An aspartate on a loop of the target, a TIGR03067 domain-containing protein, offered both a negative charge and an accessible backbone to a 64-residue minibinder. All structures and binding outcomes described here were computed, and none was measured.

Target: MDLNQRDRALLQGTWEQTYLEADGIANPPDDEHSPPGALCSYSDDHFCVRAADGTILLEGHFTLDATTTPKSITWVDSMGAEAGQPLLAIYELTENEFVFVAADPGDPRPKTFRTGPGQTLRRSVRKA

Starting binder: QSLRGNLEFNPEVYRALKQIFSELRDMRFELKRAGKEPEVQEALAETEEAMEIVKELILEMEAQ

The two are predicted to dock like this:
């Protein structure tokens, strides 16, 4: 199994966000895509974020490249104001922890796991 | 006077600053998409400057 296949398989399942940093500020309020109790489910190349009551908050696709340093992931939302625009990101992934830093549309892929202007870091733990 | 010099941590002020920062982030998002007129670009620059000021205040309170 190549590195991409390994990490894609590892990401499958259901994850809960535990931390947000944006523009260098930890845990800004009013994160509409991760209110308390929201979960993100990954299936193949698709992600879906649902609120605790089951409402879909965001969904889309991803592609990853586990051969880069840092490892790269690209998010493409299927809904919302940024739908269809690639969001360039880096990630770290273990069996139970997933961290990524994504840039706003049109901005270059982040290089470190600290957020500057227009960048968002999300940390998640596996629920299933 | 340096904000660091005697800024006492106040939870209500801290929450307000983080709320203001979040609102400025939303405004920046809208302005980046509005785009091209000089007035929009001026508003975007002013918003980004305000974000840096508010960010410095937040970070200073967190260091207390």

That aspartate, Asp23, formed salt bridges with Arg25 and Arg28 on the binder's second helix, while Lys55 on the third helix hydrogen-bonded to its backbone. The target's nearby Ile25 lay against binder residues Phe21, Lys55, Ile58 and Leu59. Each mutant was made from, and compared with, the best binder so far, called the working design. Substitutions always refer to the binder.

Lys32His/Arg33Leu gave a predicted loss in affinity and was set aside. On the second helix, Lys32 had formed a salt bridge with target Asp104, and Arg33 had grazed target Ala81. Neither replacement held a contact, and binder Lys18 lost its hydrogen bond to the backbone of target Asn27. Removing positive charge beside an acidic loop may have been the cost.

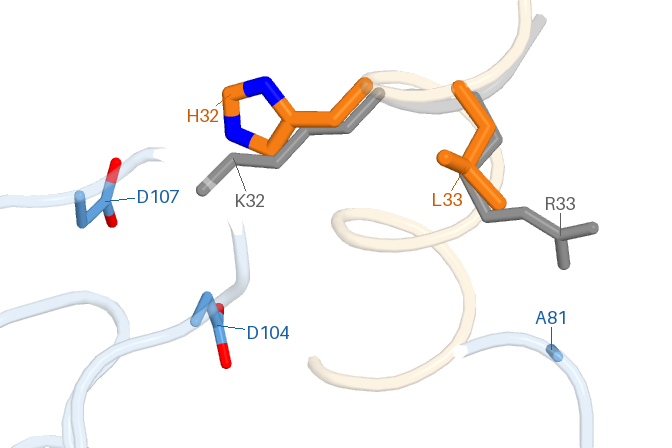
Lys32His/Arg33Leu, with old side chains in gray, new ones in orange, and target Ala81, Asp104 and Asp107 in blue. These views use one predicted model apiece and draw its polar contacts as dashes; the description keeps to bonds found in a majority of the models.

With Tyr14His/Glu60Asp in place, the binder was predicted to hold the target more tightly, and this became the working design. Neither position, on the second and third helices respectively, touched the target steadily before or after. Binder Lys18 again lost its bond to target Asn27. The contacts did not explain the gain.

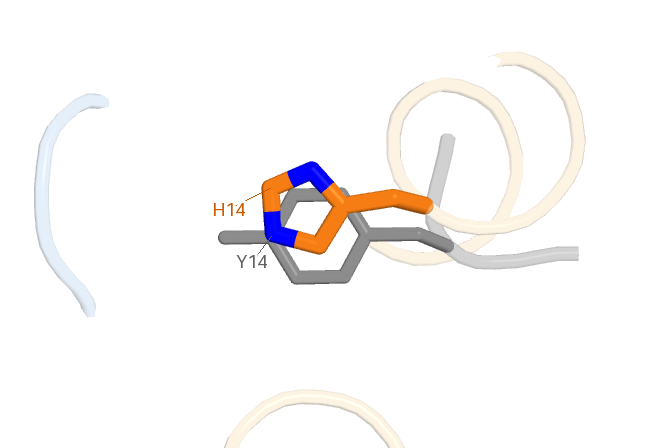
Tyr14His, with no target residue near enough to draw.

Lys55Leu came out far looser in prediction and was discarded. The lysine had lain along target Ile25 while bonding to the backbone of Asp23, and the mutant could not be placed reliably on the target. Leucine is greasy, like lysine's stem, but its side chain cannot donate a hydrogen bond, which suggests that the charged tip mattered.

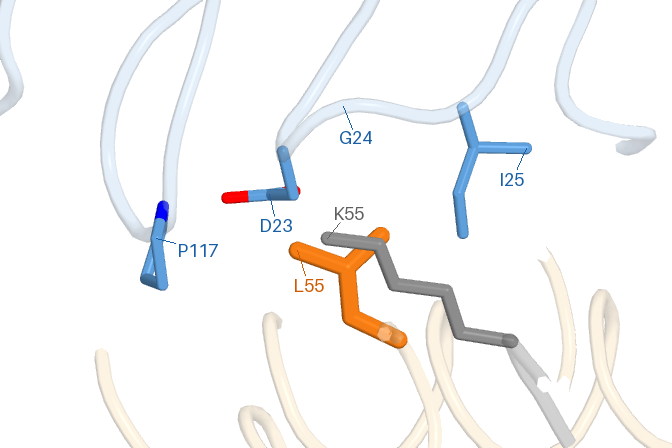
Lys55Leu beside target Asp23, Gly24, Ile25 and Pro117.

Lys32Arg/Arg33Gly lowered the computed affinity and was not kept. Arg32 made a salt bridge with target Asp104, which Lys32 only brushed in the working design, but Gly33 gave up the packing against target Ala81. That loss, or glycine's tendency to destabilize helices, may have outweighed the new bridge.

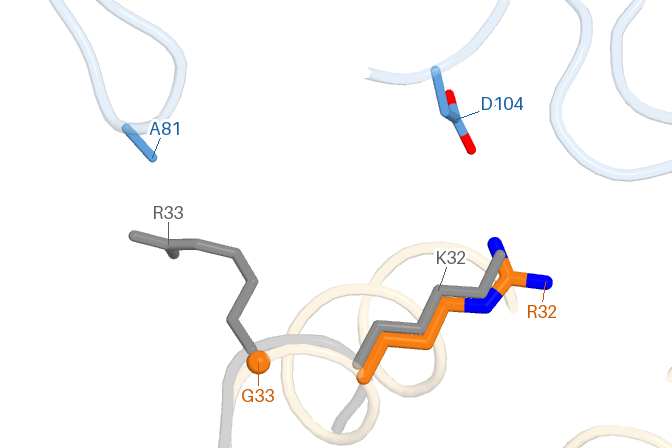
Lys32Arg/Arg33Gly beside target Ala81 and Asp104.

Carrying Arg25Glu/Phe29Tyr, the binder was expected to bind far more loosely, and the pair was dropped. Arg25 had touched target Ala22 and paired with Asp23, whereas glutamate put a like charge beside that aspartate. One helical turn along, Phe29 had rested on target Ala81 and Glu82; tyrosine hydrogen-bonded to Glu82 and packed against it and Asp104. Binder Ser22 also lost its hydrogen bond to the backbone of target Pro29. Repulsion at Asp23 was a likely cause, though neither substitution was tested alone.

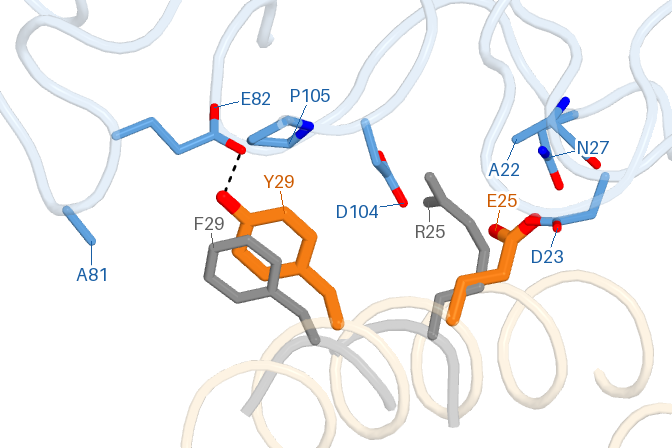
Arg25Glu/Phe29Tyr among target residues including Ala22, Asp23, Ala81, Glu82 and Asp104.

Lys18Met/Met51His was modelled as much weaker than the working design, which stayed. On the second helix, Met18 traded lysine's hydrogen bond to the backbone of target Ala26 for packing against Ile25, Pro28 and Pro29. On the third, His51 pressed against target Asp23, which methionine had scarcely reached. The added packing may not have repaid the lost bond, or histidine may have been a poor fit beside the aspartate.

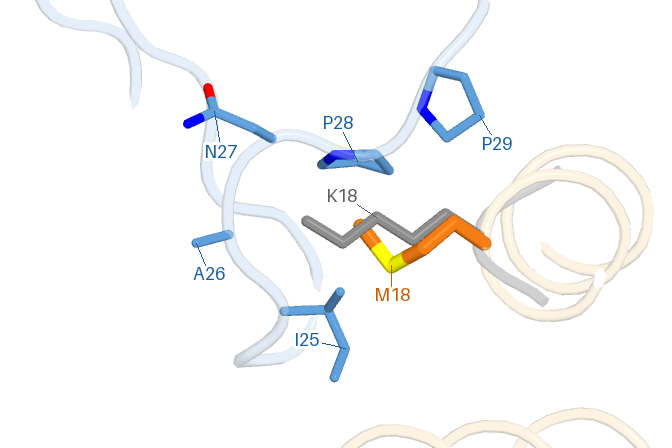
Lys18Met beside the target stretch from Ile25 to Pro29.

Lys36Glu/Leu57Met left predicted affinity about the same and was not carried forward. Position 36 lay in a binder loop and position 57 on the third helix. Neither engaged the target with its old or new side chain, consistent with the neutral result.

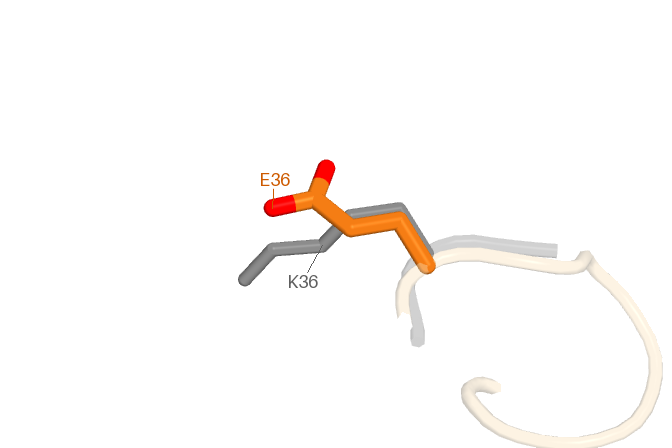
Lys36Glu, with no target residue within drawing range.

With Ser22Pro, the modelled binder gripped far more loosely, so serine stayed. Proline still lay against target Pro29, but lacked the hydroxyl to bond with its backbone. Proline also has no amide hydrogen to contribute to a helix, so it may have strained the second helix in the middle of the binding face.

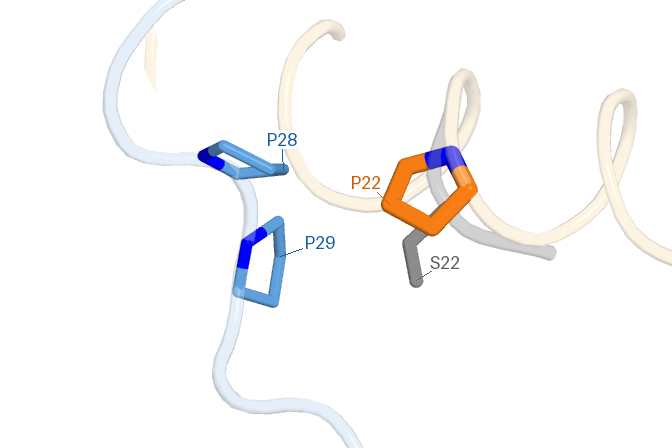
Ser22Pro beside target Pro28 and Pro29.

Phe21Met/Arg28Leu was predicted to be far weaker than the working design and was rejected. Phe21 had covered target Asp23 and Ile25, while methionine reached only Asp23. Leu28 touched target Pro117 but gave up the salt bridge to Asp23. Other contacts shifted too: binder Arg25 gained a bridge to target Asp104, and binder Ser22 lost its hydrogen bond. The missing ring, the missing charge or both could have been responsible.

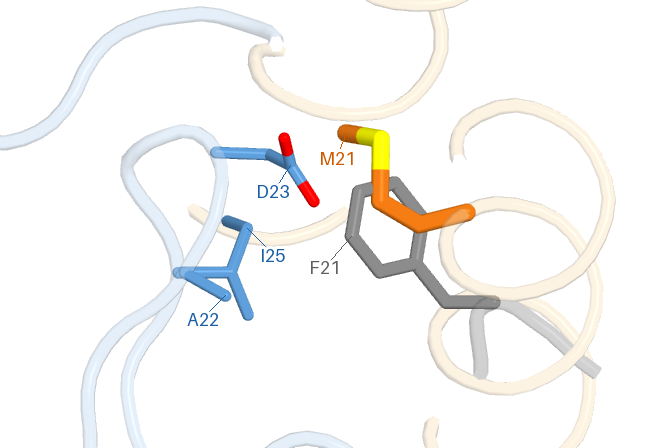
Phe21Met beside target Ala22, Asp23 and Ile25.

Phe21Arg/Leu59Tyr brought a large loss in computed affinity and was abandoned. Both original residues had packed against target Ile25, and no dependable bound arrangement emerged for the mutant. A charge and a bulkier ring plausibly spoiled the hydrophobic cradle around that isoleucine.

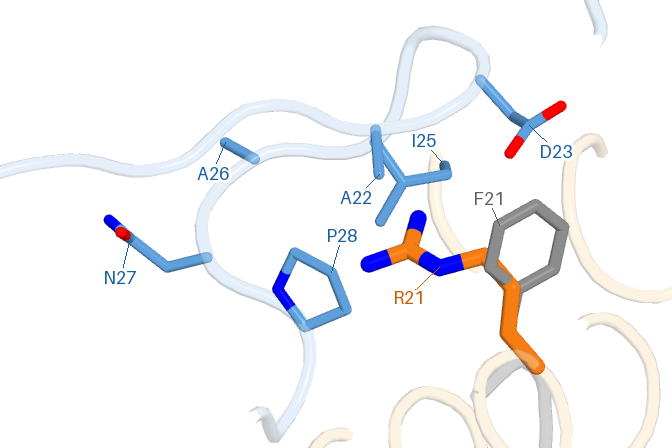
Phe21Arg laid onto the earlier design's pose, near target residues including Asp23, Ile25 and Pro28.

Given Arg25Val/Lys55Glu, the binder was expected to hold on far more weakly, and the working design stood. The mutant's position on the target was too uncertain to read contacts from. Valine could not replace Arg25's salt bridge to target Asp23, and glutamate put negative charge where Lys55 had bonded to that residue's backbone, so both probably worked against the same loop.

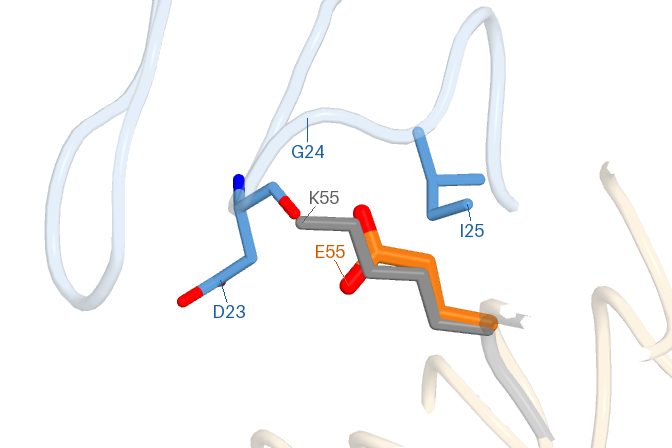
Lys55Glu laid onto the earlier design's pose, beside target Asp23, Gly24 and Ile25.

Phe29Leu came out tighter in prediction and became the new working design. Where the ring had rested on target Ala81 and Glu82, leucine packed against Asp104. Binder Arg25 gained a hydrogen bond to target Thr120, and binder Lys18 gained packing against target Pro28. The smaller, still hydrophobic side chain may have let the whole helix settle more favorably.

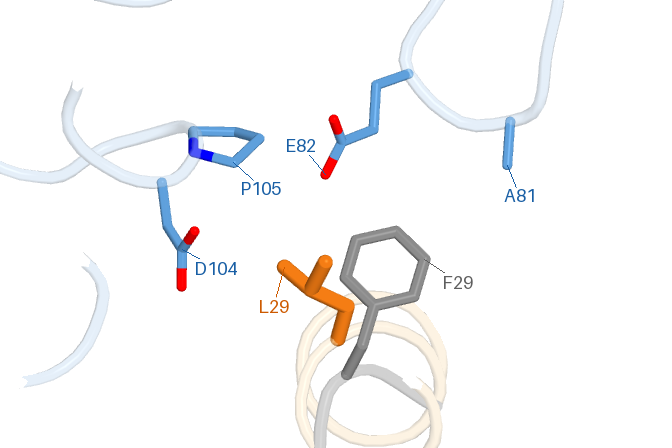
Phe29Leu beside target Ala81, Glu82, Asp104 and Pro105.

Phe21Trp/Leu29Val sharply reduced predicted affinity and was set aside. Tryptophan kept the contacts with target Asp23 and Ile25 and added Pro28, while valine lost touch with Asp104. Binder Lys18 came off Pro28, and binder Ile58 and Leu59 came off Ile25, as though the larger ring had crowded out its neighbors.

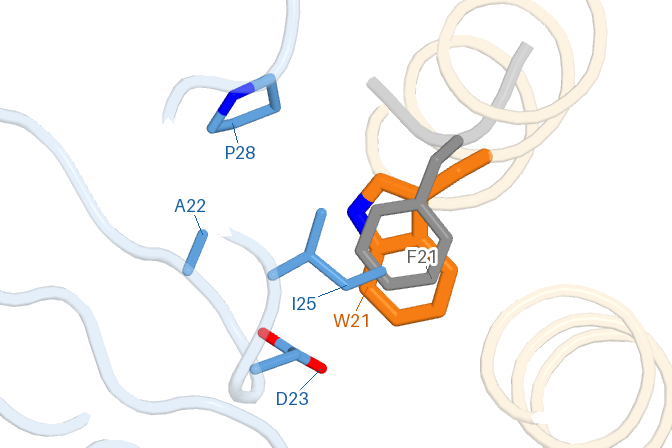
Phe21Trp, from the valine-containing mutant, beside target Ala22, Asp23, Ile25 and Pro28.

With Phe21Trp/Leu29Ala, the binder was again computed to bind far more loosely, and the mutant was dropped. Tryptophan made the same contacts, and alanine made no steady one. In the binder, Lys18 lost its packing against target Pro28, Leu59 left target Ile25, and Ser22 lost its hydrogen bond. Because both tryptophan mutants also shortened residue 29, the ring could not be blamed alone.

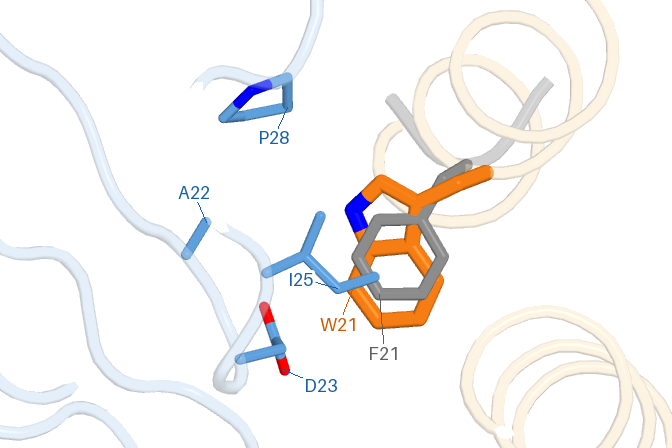
Phe21Trp, from the alanine-containing mutant, beside target Ala22, Asp23, Ile25 and Pro28.

Phe9Trp/Glu42Lys was predicted to be on a par with the working design and was not retained. Loop position 9 and third-helix position 42 had no lasting target contact before or after, which probably explains why a larger ring and a reversed charge were tolerated.

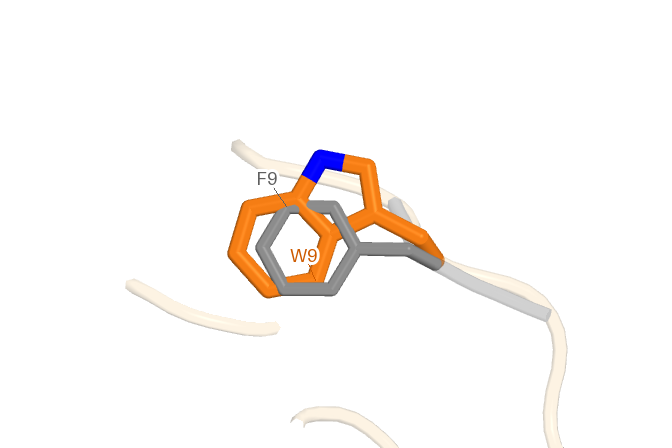
Phe9Trp, with no target residue close enough to show.

Ile58Ala produced a loss in modelled affinity, so isoleucine stayed. It had packed against target Ile25, which alanine only skimmed. This single substitution suggested that hydrophobic bulk on the third helix helped to bury the target's isoleucine.

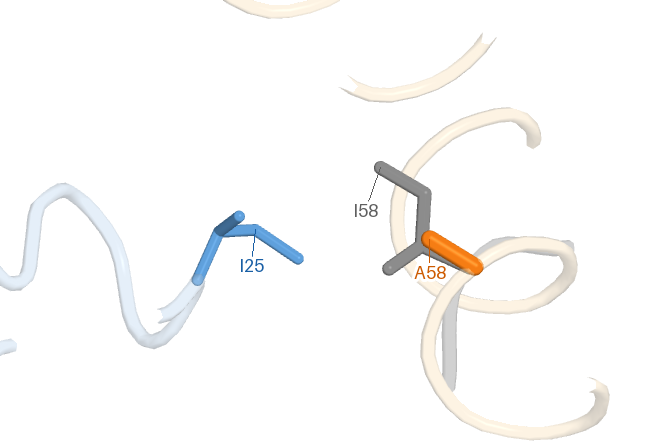
Ile58Ala beside target Ile25.

Once Leu29Asp was introduced, the binder was predicted to bind more loosely, and leucine was kept. Packing against target Asp104 gave way to a close approach of negative charges. The contacts from binder Lys18 to target Pro28 and from binder Arg25 to target Thr120 also vanished, perhaps because repulsion shifted the helix.

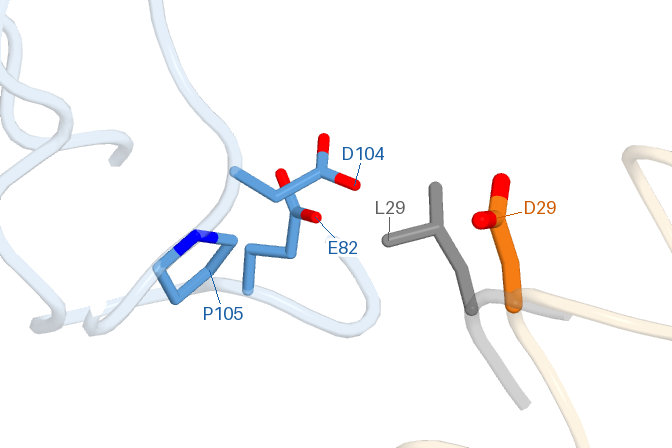
Leu29Asp beside target Glu82, Asp104 and Pro105.

The best design overall carried Tyr14His/Phe29Leu/Glu60Asp. It was predicted to bind far better than the starting binder, and its interface was modelled with confidence.

Final binder: QSLRGNLEFNPEVHRALKQIFSELRDMRLELKRAGKEPEVQEALAETEEAMEIVKELILDMEAQ

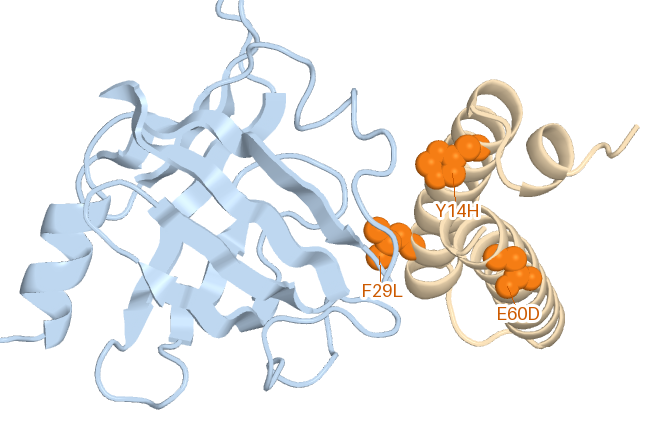
The final complex, with the target in pale blue, the binder in pale orange, and the Tyr14His/Phe29Leu/Glu60Asp side chains as orange spheres.

Taken together, the predictions favored a binder that met target Asp23 with positive charge and target Ile25 with fitted hydrophobic side chains. On the binder, that meant arginines at 25 and 28 for salt bridges, lysine at 55 to bond with the loop's backbone, and Phe21, Ile58 and Leu59 around the isoleucine. Binder Lys18 and Ser22 supplied hydrogen bonds to the target backbone at Ala26 and Pro29. Near target Asp104 and Ala81, the preferred binder residues were leucine at 29 with Lys32 and Arg33. Single substitutions supported the choices at 22, 29, 55 and 58, while the rest relied on paired changes. The predictions disfavored acidic residues facing either aspartate, proline or glycine in the contact helix, and mutants that shrank, enlarged or charged the hydrophobic side chains around Ile25, even when new contacts appeared.